User: What chemical problem does a 72-residue minibinder face on the thiol:disulfide interchange protein from Thioalkalivibrio?

The target: MVKKPAFWLLALCAALLGATAGASGLPPANPALAEQVEALPEADLIIYSPAEVKHRVTVFTDVNCPFCRRLHTQMDDYLLFDIEIRYAAFPNINNALEQMHGVWCSEDRKSAMSKAKRNEIVKVEGCQSRAVDDQLDIALSNRFLGTPAIVTPRGRVLYGHVTAERLIEILELEAASQ

The starting binder: QDFYDYFEENYDLDDPETKEFFEENKDKLEELAEKYGLPPDESAYFFYQFVKYGGKDIDEYEEFLEYFYDGQ

In silico complex, binder last:
Amino acid sequence: MVKKPAFWLLALCAALLGATAGASGLPPANPALAEQVEALPEADLIIYSPAEVKHRVTVFTDVNCPFCRRLHTQMDDYLLFDIEIRYAAFPNINNALEQMHGVWCSEDRKSAMSKAKRNEIVKVEGCQSRAVDDQLDIALSNRFLGTPAIVTPRGRVLYGHVTAERLIEILELEAASQ
Amino acid sequence: QDFYDYFEENYDLDDPETKEFFEENKDKLEELAEKYGLPPDESAYFFYQFVKYGGKDIDEYEEFLEYFYDGQ
Repeated sequence: MVKKPAFWLLALCAALLGATAGASGLPPANPALAEQVEALPEADLIIYSPAEVKHRVTVFTDVNCPFCRRLHTQMDDYLLFDIEIRYAAFPNINNALEQMHGVWCSEDRKSAMSKAKRNEIVKVEGCQSRAVDDQLDIALSNRFLGTPAIVTPRGRVLYGHVTAERLIEILELEAASQ
Repeated sequence: QDFYDYFEENYDLDDPETKEFFEENKDKLEELAEKYGLPPDESAYFFYQFVKYGGKDIDEYEEFLEYFYDGQ
């Protein structure tokens, strides 16, 4: 039985079929995922907002992922393009689960997020965040390939470090499509 | 630093089968890291993701990297 090659080979095949089916080559929209992500309480997210929000994405992040750390260092670029970055937890690397509970349990979650992404220890003894568990469940049930997983308003998923310039291009294309 | 040394130090998936896959494909893995400009920590992350989902074929690993860099 060849289930494992079919799993991520299907993701590769879907990307190739998407490119041949659509002129833009964007990952497919996923309304069910978009609804799941929109239903997440804002109080359960770590949100970086520009002065005027024109676009929103939810970034499923792992504090120990090097691409997630690179995205974080470029936060000002996303905000400059009026893109709100909403972090959701996807602890995917060893020990990230405990660290991310620490981040979500912290009084100042933005400060804790930045510390964790600088490879500083963040821990809150005896506290576990339901938000982390719920957000991880979304990532696992939707079979995200890794981190960062950037979820657009239409539920498209972009993986890895996507520059602010590329992200705004994708978001404008998505907004223009019907 | 060799990305497998980084992988061994930072990930909980070091087993004999994974090490054999690395050793059998070391030259190609290094070629791919150079192609995409991947430092050891980023190469180790992609390698981790690939083997975590049961990947064992170097050509599939190359396709995996192409998806992340060329497919979006």

Expert: The site spans helices, strands and loops, mixing oily side chains with charges and backbone polar groups. A binder must cover nonpolar surface while replacing the hydrogen bonds that displaced water provided. All structures and outcomes here are computed, not measured. The starting binder has no reliable predicted pose. Each round mutates the parent, the best binder so far.

User: Is the variant with Y45->F, F50->Y and Y61->F predicted to bind more strongly?

Expert: No, it appears to bind more weakly. Helix 3 loses one hydroxyl and gains another, and helix 4 loses one. Neither design docks convincingly, so contacts cannot explain the drop. The parent stays.

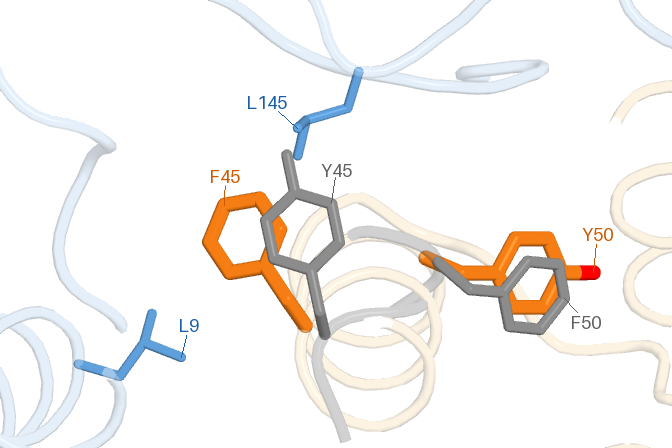
Y45->F and F50->Y near target L9 and L145, with the parent overlaid on the variant's pose, old side chains gray, new ones orange and target residues blue. Only one of the repeated predictions is pictured each time, with dashes for its possible hydrogen bonds; a bond that most other predictions lack is treated as absent in the text.

User: Would it bind better or worse after L38->I and D41->E?

Expert: Worse, by prediction. These conservative swaps move a branch point in a loop and lengthen an acid in helix 3. There is still no dependable pose to interpret, and both are dropped.

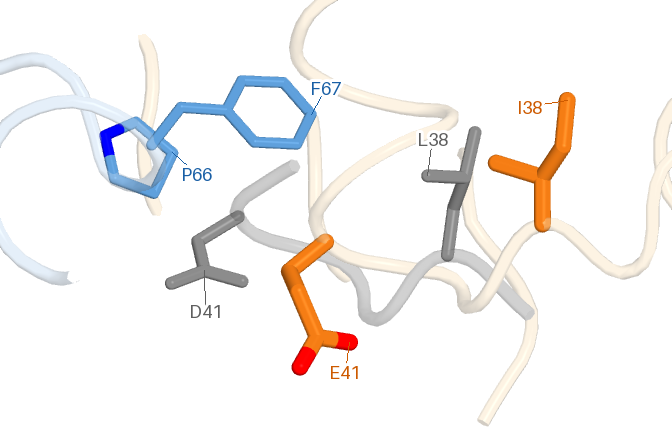
L38->I and D41->E near target P66 and F67.

User: Do Q49->M, Y53->N and G71->Y raise, lower or preserve binding?

Expert: They raise predicted binding greatly, and a credible pose emerges. In helix 3, M49 rests against target G146, while N53 touches target F7 and L145 and hydrogen-bonds to the L145 backbone. In the terminal loop, Y71 lies against target L26, P27 and L158, offering a ring where glycine had no side chain. That plausibly suits this oily patch, though the three mutations share the credit. This becomes the parent.

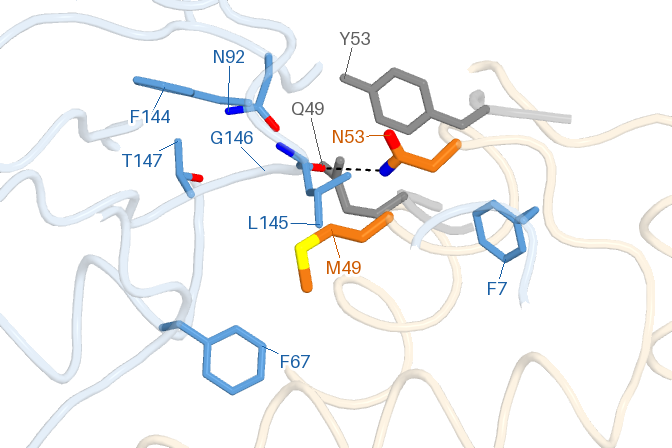
Q49->M and Y53->N near target F7, L145 and G146.

User: What is the net effect of E42->L with F68->H?

Expert: A large predicted loss, with no trustworthy pose left. In the parent, E42 in helix 3 lies against target P66 and F67 and forms a salt bridge with target R70, which leucine cannot do. F68 in helix 4 meets target Y159, where histidine would be smaller and more polar. Either could be responsible, and neither is kept.

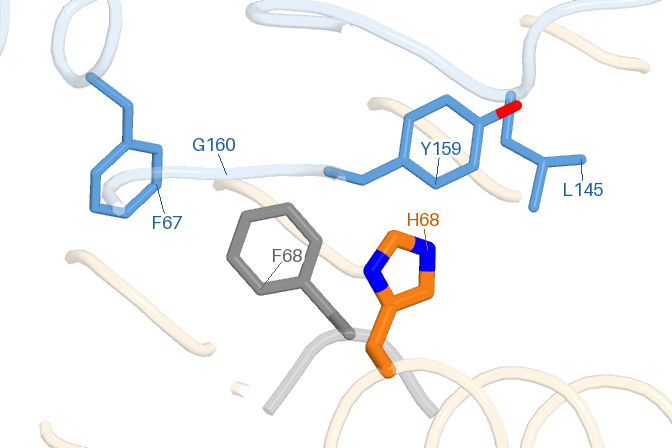
F68->H near target F67, Y159 and G160.

User: Are Y11->R, D12->E, D41->E and G55->H predicted to strengthen binding?

Expert: No, it appears far weaker, and the pose becomes uncertain. The parent's loop sets Y11 against target I93 and hydrogen-bonds D12 to target N94. Its D41 meets target P66, and G55 grazes target F7. Putting a charge beside isoleucine or lengthening the acids may spoil these fits, but the causes are inseparable. The parent stays.

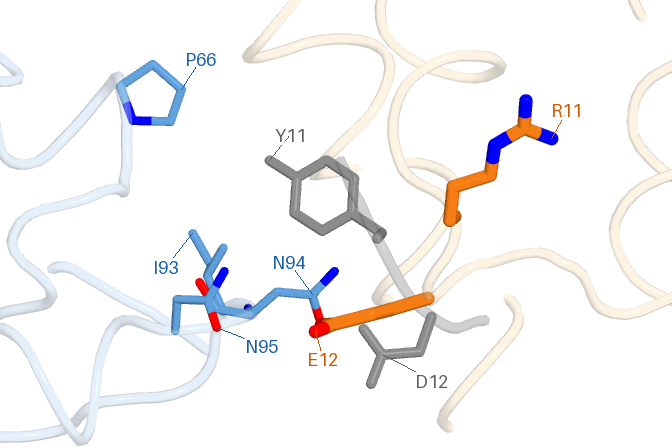
Y11->R and D12->E near target I93 and N94, overlaid on the parent's pose.

User: Better or worse after F46->L and D70->Q?

Expert: Better, in the model. In helix 3, F46 only brushes target F67, whereas L46 settles against it, perhaps because leucine fits the space more easily. Loop residue 70 gives up a faint contact with target R166. Elsewhere, M49 shifts from target G146 to N92, Y71 gains a backbone hydrogen bond with target R166, and D12 and N53 lose their hydrogen bonds. Both mutations carry forward.

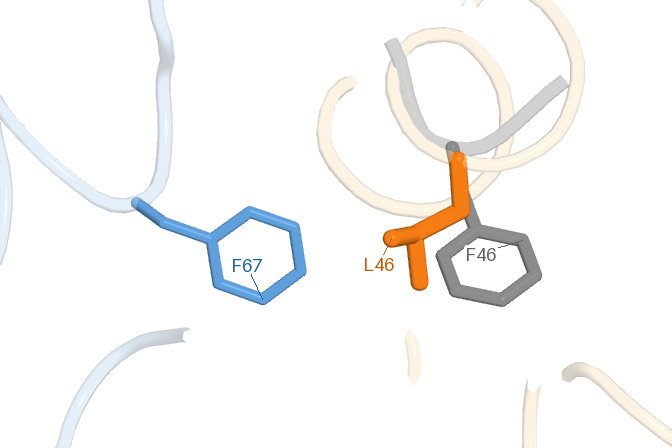
F46->L beside target F67.

User: Do D41->A, F50->V, F64->L and Y67->V raise, lower or preserve binding?

Expert: They raise it, as modelled. A41 still meets target P66, without a charge. V50 gives up contact with target F7. In helix 4, L64 leaves target W8 and just grazes L145, while V67 trades target W8, L12 and L145 for Y159. Binder L38 and E63 also lose contacts, including E63's salt bridge with target K3.

However, binder F68 now reaches target G146 and T147 and forms a backbone-to-backbone hydrogen bond with target H161. Trimming three aromatic rings may let helix 4 seat more closely there. All four mutations enter the parent.

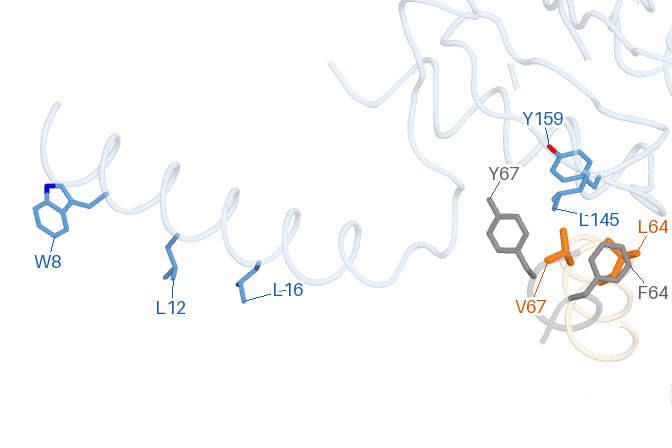
F64->L and Y67->V near target W8, L145 and Y159.

User: What is the net effect of N10->Y, Y11->I, D12->L and Y71->H?

Expert: A net loss in predicted binding. Y10 in helix 1 gains contacts with target P66, I93 and the N64 backbone, but I11 lets go of target I93 and L12 scarcely reaches target N94. H71 adds hydrogen bonds with target T163 and R166 while losing target P27 and the bond to the G25 backbone. The new contacts apparently do not repay what the two tyrosines supplied, so the parent stays.

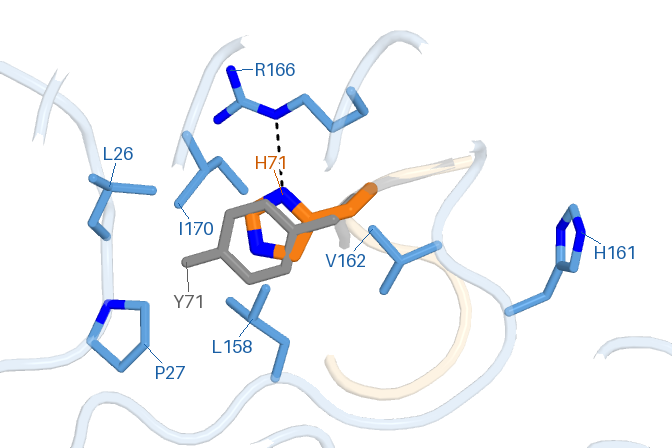
Y71->H near target P27, L158, V162 and R166.

User: Is the M49->A, F68->V variant predicted to bind more strongly?

Expert: No, it appears much weaker. A49 loses methionine's light contacts with target N92, L145 and G146. F68 touches target F67, G146, T147, Y159 and G160, but V68 retains only Y159 and loses the H161 backbone bond. Binder Y69 also disengages, despite gains at L38, K52 and V67. Valine probably cannot fill the ring's space, although A49 may contribute. Both are discarded.

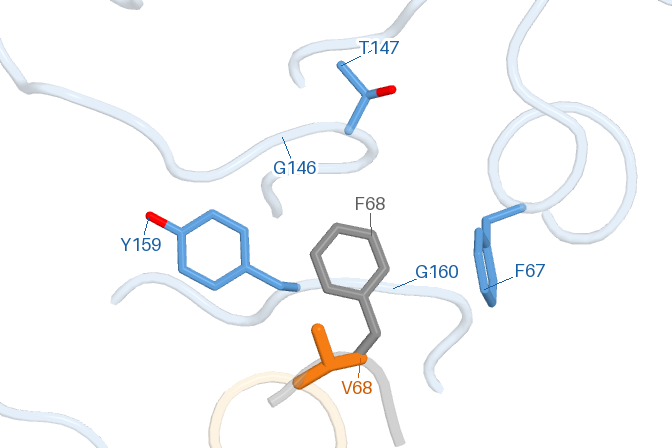
F68->V near target F67, T147 and Y159.

User: Better or worse after D12->Q, A41->L, E42->Y and Q72->R?

Expert: Far worse, the prediction says, with no reliable pose. Y42 cannot form the salt bridge with target R70, and L41 may crowd target P66. The other mutations alter residues touching target N94 and H161, so blame cannot be assigned. The parent stays.

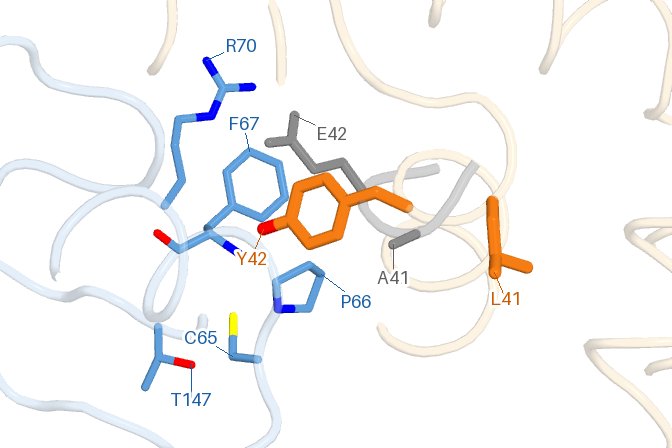
A41->L and E42->Y near target P66, F67 and R70, overlaid on the parent's pose.

User: Do Y11->L and E42->Y raise, lower or preserve binding?

Expert: They sharply lower predicted binding, and the pose moves. L11 no longer holds target I93, and Y42 loses target P66, F67 and R70. Binder D12 leaves target N94, and the hydrogen bonds from binder F68 and Y69 disappear. Every replacement of E42 has accompanied a large loss, suggesting that its charge helps position the binder, though it never changes alone. Neither mutation is kept.

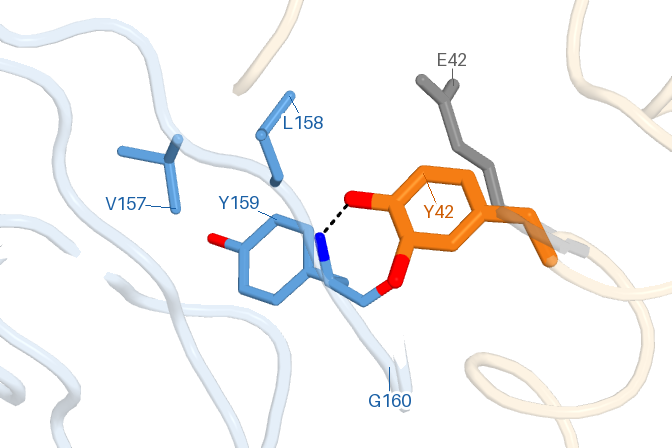
E42->Y near target L158 and Y159, with the parent overlaid on the variant's pose.

User: What is the net effect of M49->F, F68->V, Q70->S and Y71->A?

Expert: A large computed loss, leaving the pose unresolved. M49 touches the target lightly and Q70 has no lasting contact, so the likelier cause is removing two well-engaged rings. Besides shrinking F68, this strips away the tyrosine that meets target G25, P27, L158, V162 and I170. The parent stays.

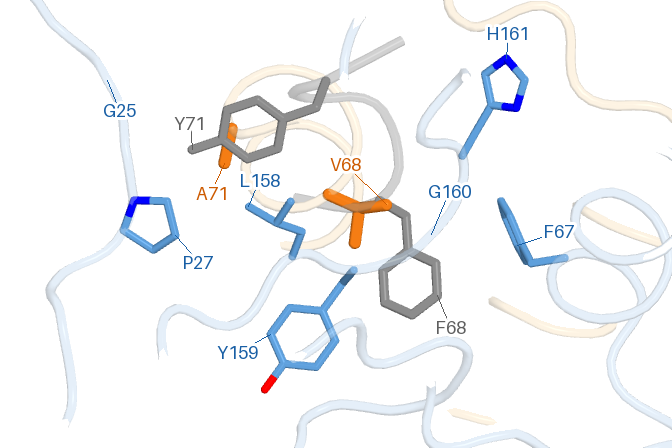
F68->V and Y71->A near target P27, F67, L158 and Y159, overlaid on the parent's pose.

User: Are V67->K and Y69->M predicted to strengthen binding?

Expert: No, it appears comparable. In helix 4, K67 touches target L145 instead of Y159. M69 only skims target F67, losing tyrosine's contact with target H161 and its hydrogen bond to target R70. Those interactions seem dispensable, unless the two mutations offset each other. The parent is retained.

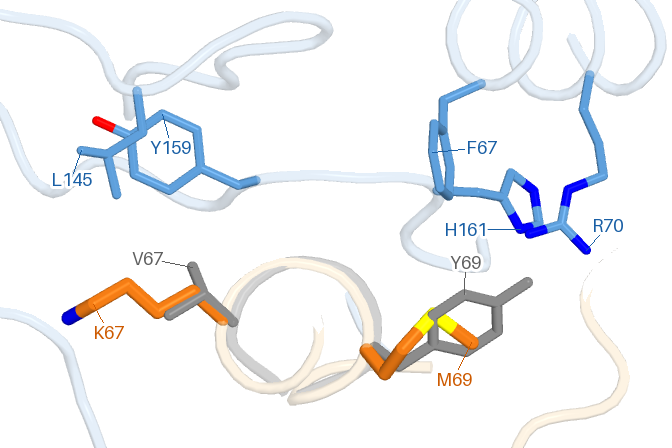
V67->K and Y69->M near target F67, R70, L145 and Y159.

User: Better or worse after D12->N and F68->L?

Expert: Much worse, as predicted binding goes. N12 loosens its contact with target N94, and L68 keeps only target Y159, losing the H161 backbone bond. Binder V67 and Y69 lose contacts too, while E60 and Y71 gain some. Leucine is oily, so position 68 probably also needs a broad, flat shape, though N12 may share the blame. Both are dropped.

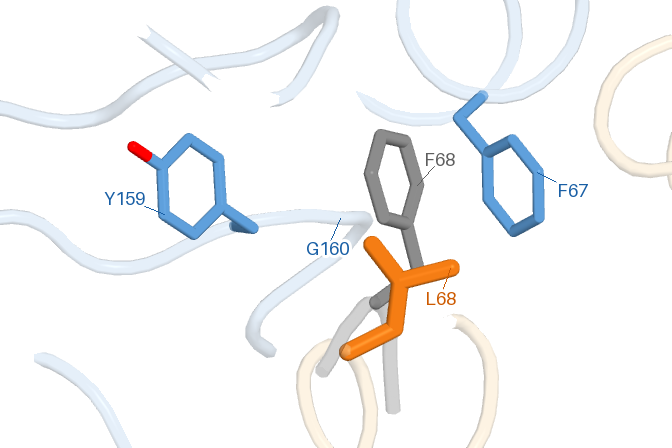
F68->L near target F67, Y159 and G160, with the parent overlaid on the variant's pose.

User: Do A41->P and Q72->R raise, lower or preserve binding?

Expert: They preserve it, by prediction. P41 meets target P66 as alanine does. At the binder's tip, R72 keeps glutamine's contact and backbone-to-backbone hydrogen bond with target H161, a bond that needs no particular side chain. The parent stays.

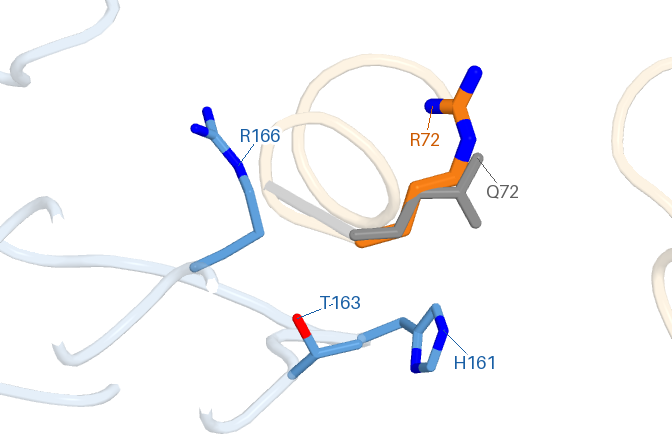
Q72->R near target H161, T163 and R166.

User: Which design is best overall, and what does this target want?

Expert: The round 7 design, which has a confident modelled interface and far better predicted binding than the start. It carries D41->A, F46->L, Q49->M, F50->V, Y53->N, F64->L, Y67->V, D70->Q and G71->Y.

Its sequence: QDFYDYFEENYDLDDPETKEFFEENKDKLEELAEKYGLPPAESAYLFYMVVKNGGKDIDEYEELLEVFYQYQ

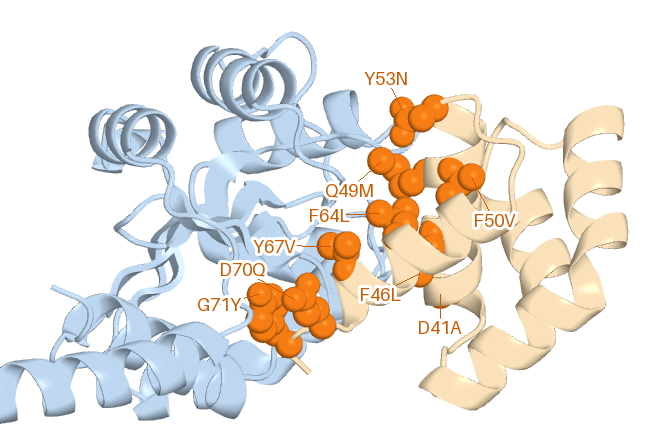
The whole final complex, with the target pale blue, the binder pale orange and side chains that differ from the start as orange spheres.

The predictions favor an acid at binder position 42 facing target R70, phenylalanine at 68 between target F67 and Y159, and tyrosine at 71 on the oily patch of target P27, L158, V162 and I170. Binder Y45 adds a ring against target C65, P66, F67 and I93, with hydrogen bonds to target N92 and T147. Binder Y11 and Y48 cover target I93, K52 bonds to the target N92 backbone, and the backbones of 68 and 72 pair with target H161.

Around these, the predictions favor a compact residue at 41, leucine at 46, and smaller side chains in place of the rings at 50 and 64. Positions 67, 69 and 72 appear tolerant. They argue against removing the charge at 42 or replacing the rings at 11, 68 and 71, although every such inference rests on mutations made in combination.